# Fitting a nanobody to a surface of mixed chemistry

How does a binder cover a helical surface where hydrophobic side chains lie among polar and charged ones? Burying the former is generally favorable, but the latter need new partners when they lose their water. That was the problem posed by our target, a ferritin-like diiron domain-containing protein from unclassified Candidatus Omnitrophota.

Target sequence: MALDKGKIIKLMNEGLAMEYASQIQYLTQAAITTGPYADGLMARFAEIASDEMEHAKILRTRIAALGGVPTTKVGEIQIHKDSMQAVKINLRYERDTVDFYRKLLNLIPHDEVILYEAIEHVLQDSEEHVEELERLVGK

Starting nanobody: QLQLVESGGGLVQAGGSLRLSCTASGSTLFMGWFRQGPGKEREFVAVIAVDDGVTYYVDSVKGRFTISRDNAKNTLYLQMNSLKSEDTAVYYCAALARVNGKVRLYWGKGTRVTVSS

Modelled complex:
């Protein structure tokens, strides 16, 4: 029914902390991954890190528009040098991110068009990242 | 092509300080410092997101190192205080940048830091 701004701001700040962590995780993985697939994985992780940057910008903008203060908190980061373990860690993270944004989107009325479309876009990108990472692990 | 030029390395006694700089030849999305000690693998040290200034550090340097950026100069800094012998390494600047429509990771040639007892 009506938008619960306080609850939505809190959840969006949790998402923002996740996006900051994801940015740094992908950047760091791109920087340290080695082996015969390193160049391809480096390029993929760098591209995804740039997407996570845009997600953070979207969230900051929408939080401020609701009268909230965007967090500077960075969520949990997991780093692994082995390329396949890095892909698996990132895949699990992206699946958790998809689940998070699906739940958040369900709390936003459709007539909050700007907010709804912003969160839907972030969700869609996260789903695309899941598909890309699943292909890399052969699933 | 993006170029990254590090400077500021040198010999310093334990407990001392150094300030590293890295100048980028163009716009960047992220910048960070990595290091490789003698006989060790390259490790993450610190990163800064250029757009929003969010920083993250490896635990072993928290409270001692500060990463910062001067956007007007496209220059990344690492202020290293309370240096320890285990901080001895070649320090590499890294940057994520969009060049010709593609996002790529770039590296500097590195600057050597030696911490003596």
């Amino acid at each position: 029914m009506a938008l619960d701004k306080g609850k939505i701001i809190k959840l969006m700040n949790e998402g923002l902390a996740m996006e900051y962590a994801s940015q740094i995780q992908y950047l760091t993985q791109a920087a340290i991954t080695t082996g015969p697939y390193a160049d391809g994985l480096m390029a993929r992780f760098a591209e995804i890190a740039s997407d996570e940057m845009e997600h953070a910008k979207i969230l900051r903008t929408r939080i401020a528009a609701l009268g909230g203060v965007p967090t500077t908190k960075v969520g949990e980061i997991q780093i692994h040098k082995d390329s396949m373990q890095a892909v698996k860690i990132n895949l699990r993270y992206e699946r958790d991110t998809v689940d998070f944004y699906r739940k958040l989107l369900n709390l936003i009325p459709h007539d909050e068009v700007i907010l709804y479309e912003a969160i839907e876009h972030v969700l869609q990108d996260s789903e695309e990242h899941v598909e890309e990472l699943e292909r890399l692990v052969g699933k | 092509q993006l170029q990254l030029v590090e400077s500021g390395g040198g010999l310093v006694q334990a407990g001392g300080s150094l300030r590293l700089s890295c100048t980028a030849s163009g716009s960047t999305l992220f910048m960070g410092w990595f290091r490789q000690g003698p006989g060790k693998e390259r490790e993450f040290v610190a990163v800064i997101a250029v757009d929003d200034g969010v920083t993250y550090y490896v635990d072993s340097v928290k409270g001692r190192f500060t990463i910062s950026r001067d956007n007007a100069k496209n220059t990344l800094y690492l202020q290293m205080n309370s240096l320890k012998s285990e901080d001895t390494a070649v320090y590499y600047c890294a940057a994520l940048a969009r060049v010709n429509g593609k996002v790529r990771l770039y590296w500097g040639k590195g600057t050597r830091v030696t911490v003596s007892s």

All structures here were modeled, so every effect on binding is a prediction, not a measurement. Each variant was compared with its parent, the best design up to that point. Numbering is sequential along each chain and follows no antibody scheme.

## L29I

L29I left predicted affinity essentially unchanged. Both isomers rested against target Met53, so moving the branch point seemed to matter little. The starting design remained the parent.

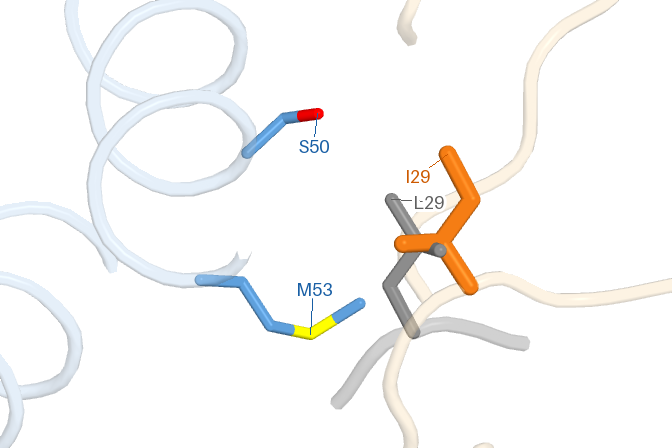
L29I beside target Ser50 and Met53, with the old side chain gray, the new one orange and target residues blue. Here and below, any dashes link polar atoms that lie close in one sampled model; a bond that most other predictions lack is treated as absent in the text.

## F30H and L96A

The variant with F30H and L96A was inferior by the score and was set aside. Binder His30 kept the phenylalanine's contacts with target Gln23, Leu27 and Met53, adding a hydrogen bond to Gln23. Binder Leu96 had covered target Leu27 and Ala46, whereas alanine only grazed Leu27. Lost hydrophobic packing was a plausible cause, though neither substitution was tested alone.

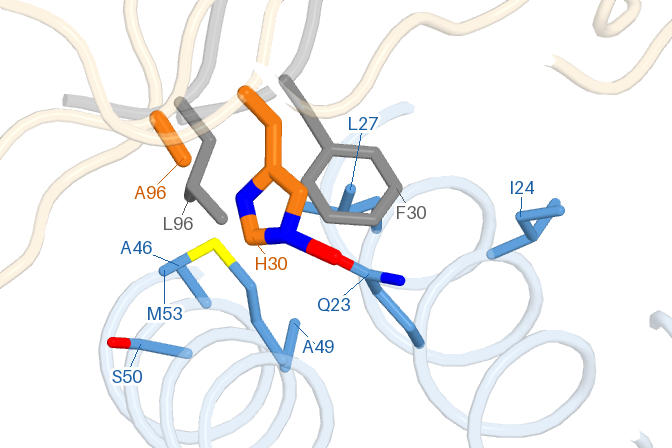
F30H and L96A with target Gln23, Leu27, Ala46 and Met53.

## D52N, V54I, Y56M and R98L

Predicted affinity fell with D52N, V54I, Y56M and R98L, so the parent stayed. Neutralizing binder Asp52 removed its salt bridge to target Arg60. Binder Met56 kept target Ile24 but exchanged Ile77 for Tyr20 and Val74. Binder Ile54 reached target Thr72, while position 98 lost a faint contact with target Ser50. Losing either the ion pair or the aromatic ring could have been costly.

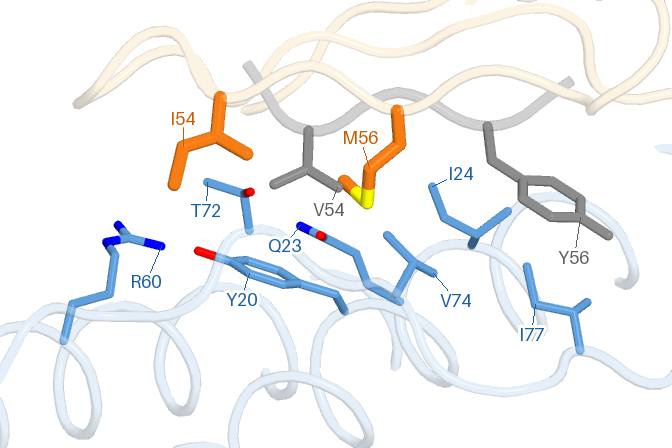
Y56M and V54I among target Tyr20, Ile24, Thr72, Val74 and Ile77.

## V103S

V103S raised predicted affinity and was carried forward. The binder's valine had lain against target Ala46, Glu47 and Ser50. Serine formed a hydrogen bond to Ser50 and a backbone hydrogen bond to Glu47, which probably suited this polar patch. Elsewhere, binder Asp51 gained a salt bridge to target Lys57.

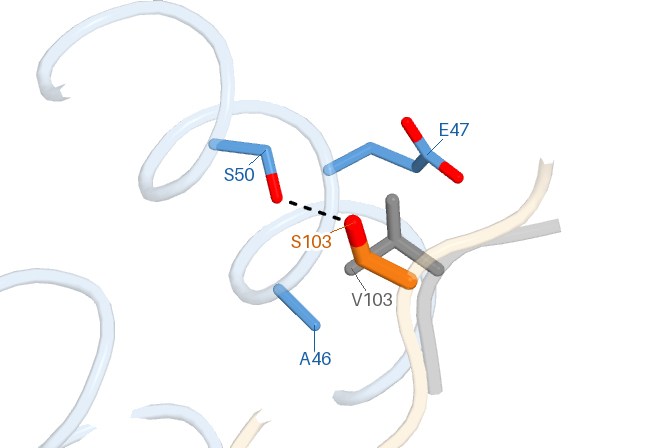
V103S facing target Ala46, Glu47 and Ser50.

## D51E, R98N, N100G and S103V

Together, D51E, R98N, N100G and S103V were inferior by the score, and none was kept. Binder Val103 touched target Ser50 but lacked the serine's hydrogen bonds. Position 51 lost its salt bridge to target Lys57, and binder Val54 left target Thr72. Neither Asn98 nor Gly100 of the binder made lasting contact, so apparently nothing offset the losses.

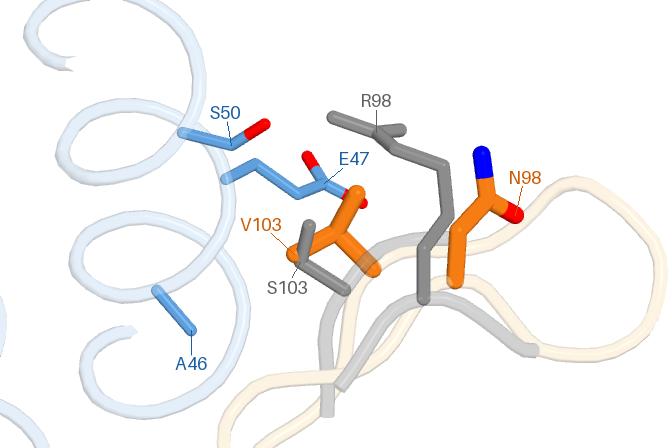
S103V and R98N near target Ala46, Glu47 and Ser50.

## V54I, Y56D, R98T and S103H

With V54I, Y56D, R98T and S103H, predicted affinity fell sharply, and the parent stood. The variant could not be placed reliably on the target, so its contacts offered no explanation. Binder Tyr56 had lain against target Ile24, Val74 and Ile77, and a carboxylate would presumably suit that hydrophobic patch poorly.

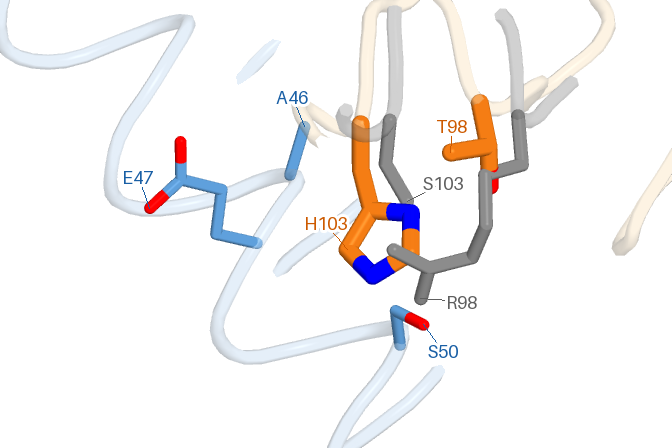
S103H and R98T with target Ala46, Glu47 and Ser50.

## D52R

The charge reversal D52R came out level by the score and was not adopted. Binder Asp52 had formed a hydrogen bond to target Tyr20 and a salt bridge to Arg60; arginine lost both and brought two positive charges together. However, binder Asp51 switched from target Lys57 to Arg60, which may have compensated.

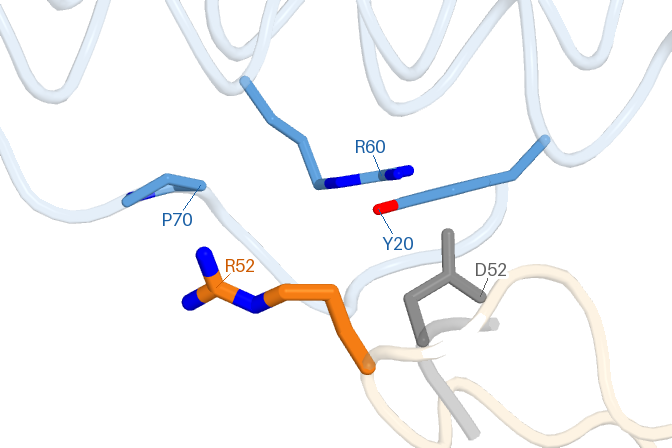
D52R beside target Tyr20 and Arg60.

## F30V

Predicted affinity held steady with F30V, leaving the parent in place. Valine merely brushed target Gln23, Leu27 and Met53, where the binder's ring had been seated. That aromatic packing seemed to contribute less than its appearance suggested.

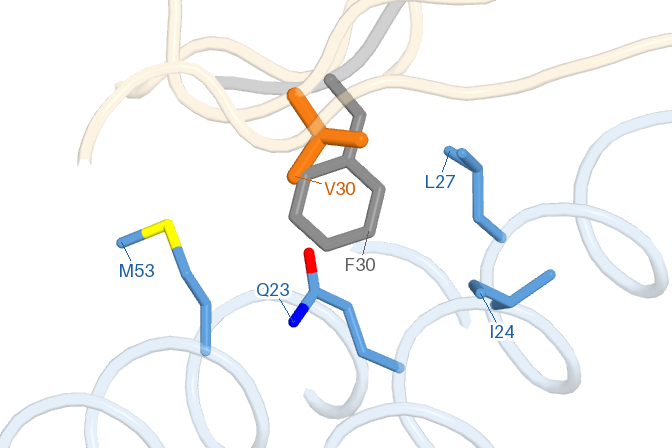
F30V opposite target Gln23, Leu27 and Met53.

## A49L

A49L was superior by the score and became part of the parent. Binder Ala49 had made no consistent contact, while leucine reached target Tyr20 and Gln23. The longer nonpolar side chain probably filled unused space at the interface.

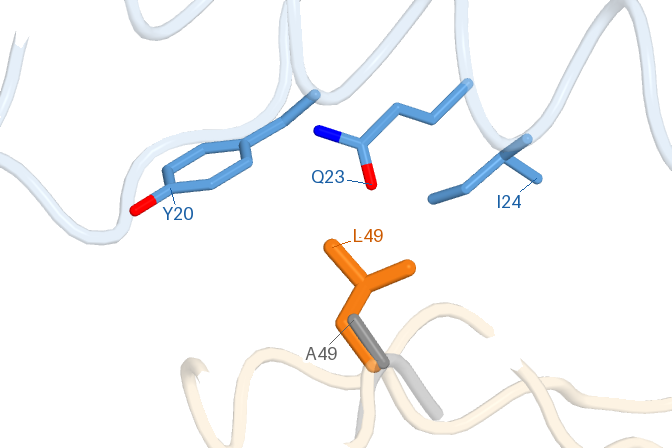
A49L with target Tyr20, Gln23 and Ile24.

## V54F, L96M, R98Y and K102R

Combining V54F, L96M, R98Y and K102R gave a variant far inferior by the score, which was dropped. Binder Phe54 kept the valine's partners, target Tyr20 and Thr72, and binder Arg102 gained a salt bridge to target Glu47. But target Ser50 lost its packing with binder position 96 and its hydrogen bond from Arg98, and binder Ser103 lost its backbone bond to Glu47. These losses may have outweighed the new ion pair.

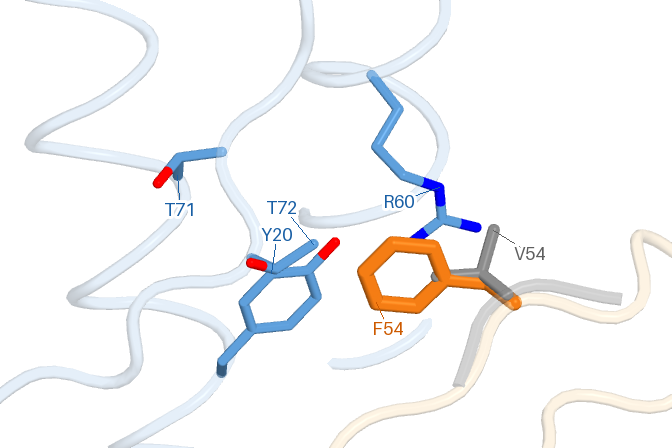
V54F near target Tyr20, Arg60 and Thr72, with the old binder laid onto the new pose.

## F30V and S103P

F30V with S103P made no appreciable difference to predicted affinity, and the parent was retained. Binder Val30 kept only target Leu27. Binder Pro103 sat against target Glu47 and Ser50 without the serine's hydrogen bonds, suggesting that those bonds were dispensable in this background.

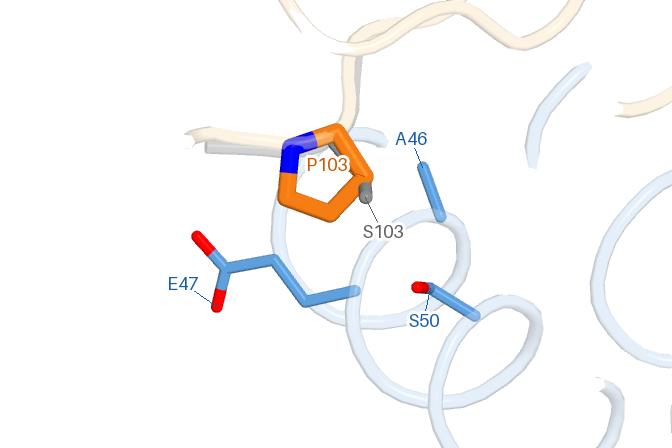
S103P beside target Ala46, Glu47 and Ser50.

## L29I and K102R

By the score, L29I with K102R roughly tied the parent and did not replace it. Binder position 29 still leaned on target Met53. Binder Arg102, like the lysine, only skimmed target Glu47, forming no salt bridge this time.

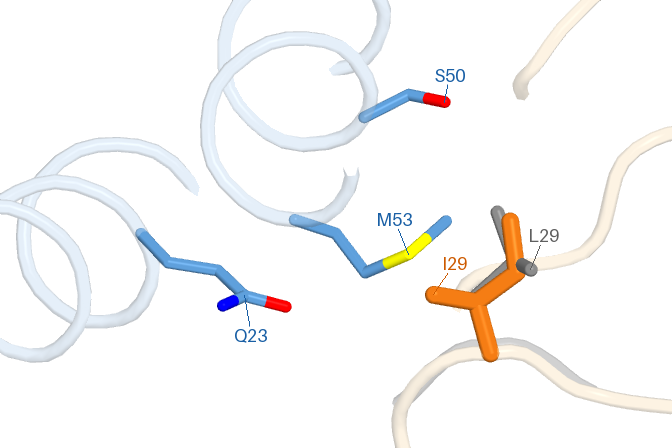
L29I with target Gln23, Ser50 and Met53.

## F30I and S103V

Predicted affinity rose with F30I and S103V, and both were kept. Binder Ile30 only lightly touched the ring's former partners. Binder Val103 lay against target Ala46, Glu47 and Ser50 and preserved the backbone bond to Glu47, although Ser50 lost its hydrogen bonds to binder positions 98 and 103. The contacts did not clearly explain the gain. Since serine had earlier been preferred to valine, the choice may have depended on the surrounding sequence.

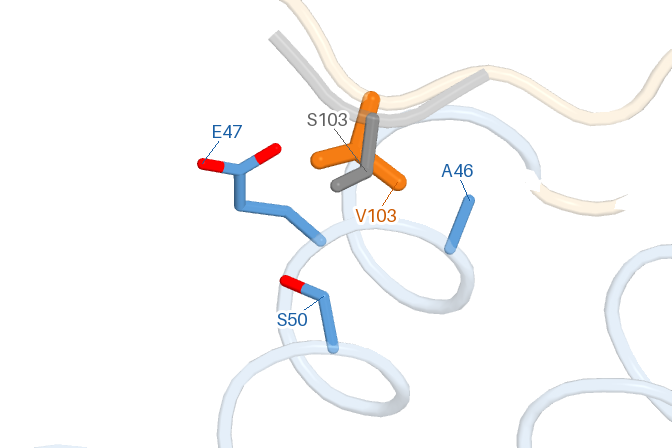
S103V facing target Ala46, Glu47 and Ser50.

## L29Q, D51E, D52V and V54I

The variant carrying L29Q, D51E, D52V and V54I was superior by the score and became the parent. Binder Gln29 stayed against target Met53 and added a hydrogen bond to Ser50. Binder Glu51 took over the salt bridge to target Arg60, while binder Val52 remained against Tyr20 and Arg60. Binder Ile54 retained target Tyr20 and Thr72.

Elsewhere, binder Ile30 settled onto target Leu27, and binder Val103 lost its Ala46 contact and backbone bond. Surrounding target Tyr20 with nonpolar groups while keeping Arg60 paired may have helped, but no substitution could be credited individually.

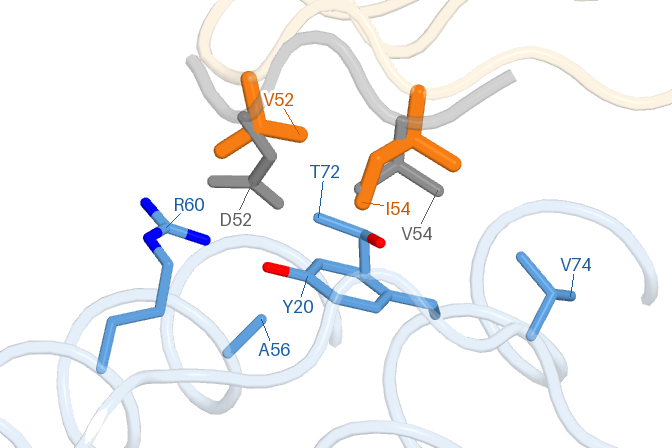
D52V and V54I with target Tyr20, Arg60 and Thr72.

## I30F, L49G, E51D and V52D

After I30F, L49G, E51D and V52D, predicted affinity fell steeply, and the variant was discarded. Binder Phe30 regained target Gln23 and Met53, the salt bridge to target Arg60 returned from position 51 to 52, and binder Arg98 paired with target Glu47. Binder Gly49, however, could not reach target Tyr20. Given the effect of A49L alone, losing the leucine was the likeliest cause.

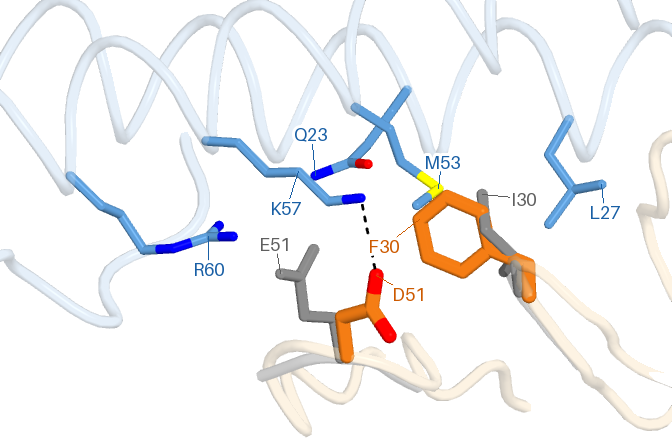
I30F and E51D with target Gln23, Leu27, Met53, Lys57 and Arg60.

## The substitutions in combination

The best design carried L29Q, F30I, A49L, D51E, D52V and V54I, with position 103 back at valine. It was far superior to the start by the score, and its interface was modeled with confidence.

Final sequence: QLQLVESGGGLVQAGGSLRLSCTASGSTQIMGWFRQGPGKEREFVAVILVEVGITYYVDSVKGRFTISRDNAKNTLYLQMNSLKSEDTAVYYCAALARVNGKVRLYWGKGTRVTVSS

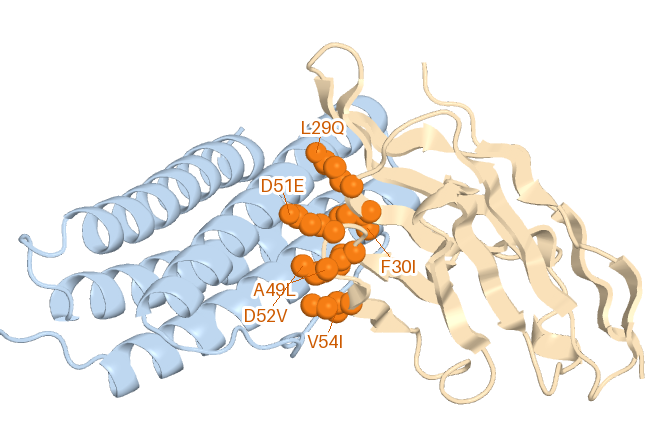
The final complex, with the target pale blue, the binder pale orange and side chains that differ from the start as orange spheres.

So what did this target want? The predictions favored broad hydrophobic cover: binder Leu49, Val52 and Ile54 around target Tyr20, binder Tyr56 on target Ile24 and Ile77, and binder Leu96 across target Leu27, Ala46, Ala49 and Ser50. Of these, only Leu49 was supported by a single substitution. Binder Phe34, Phe44, Val47, Leu105 and Trp107, never varied, covered the target helix from Ile24 to Ile32.

Among polar contacts, the favored design offered an acid at position 51 to target Arg60, a role position 52 could also fill, along with Glu41 to target Lys81 and Gln29 to target Ser50. Binder position 30 needed no aromatic ring, and position 103 accepted serine, valine or proline, depending on context. The predictions disfavored combinations that shrank binder Leu49 or Leu96, replaced Tyr56, especially with an acid, or left target Arg60 without an acidic partner.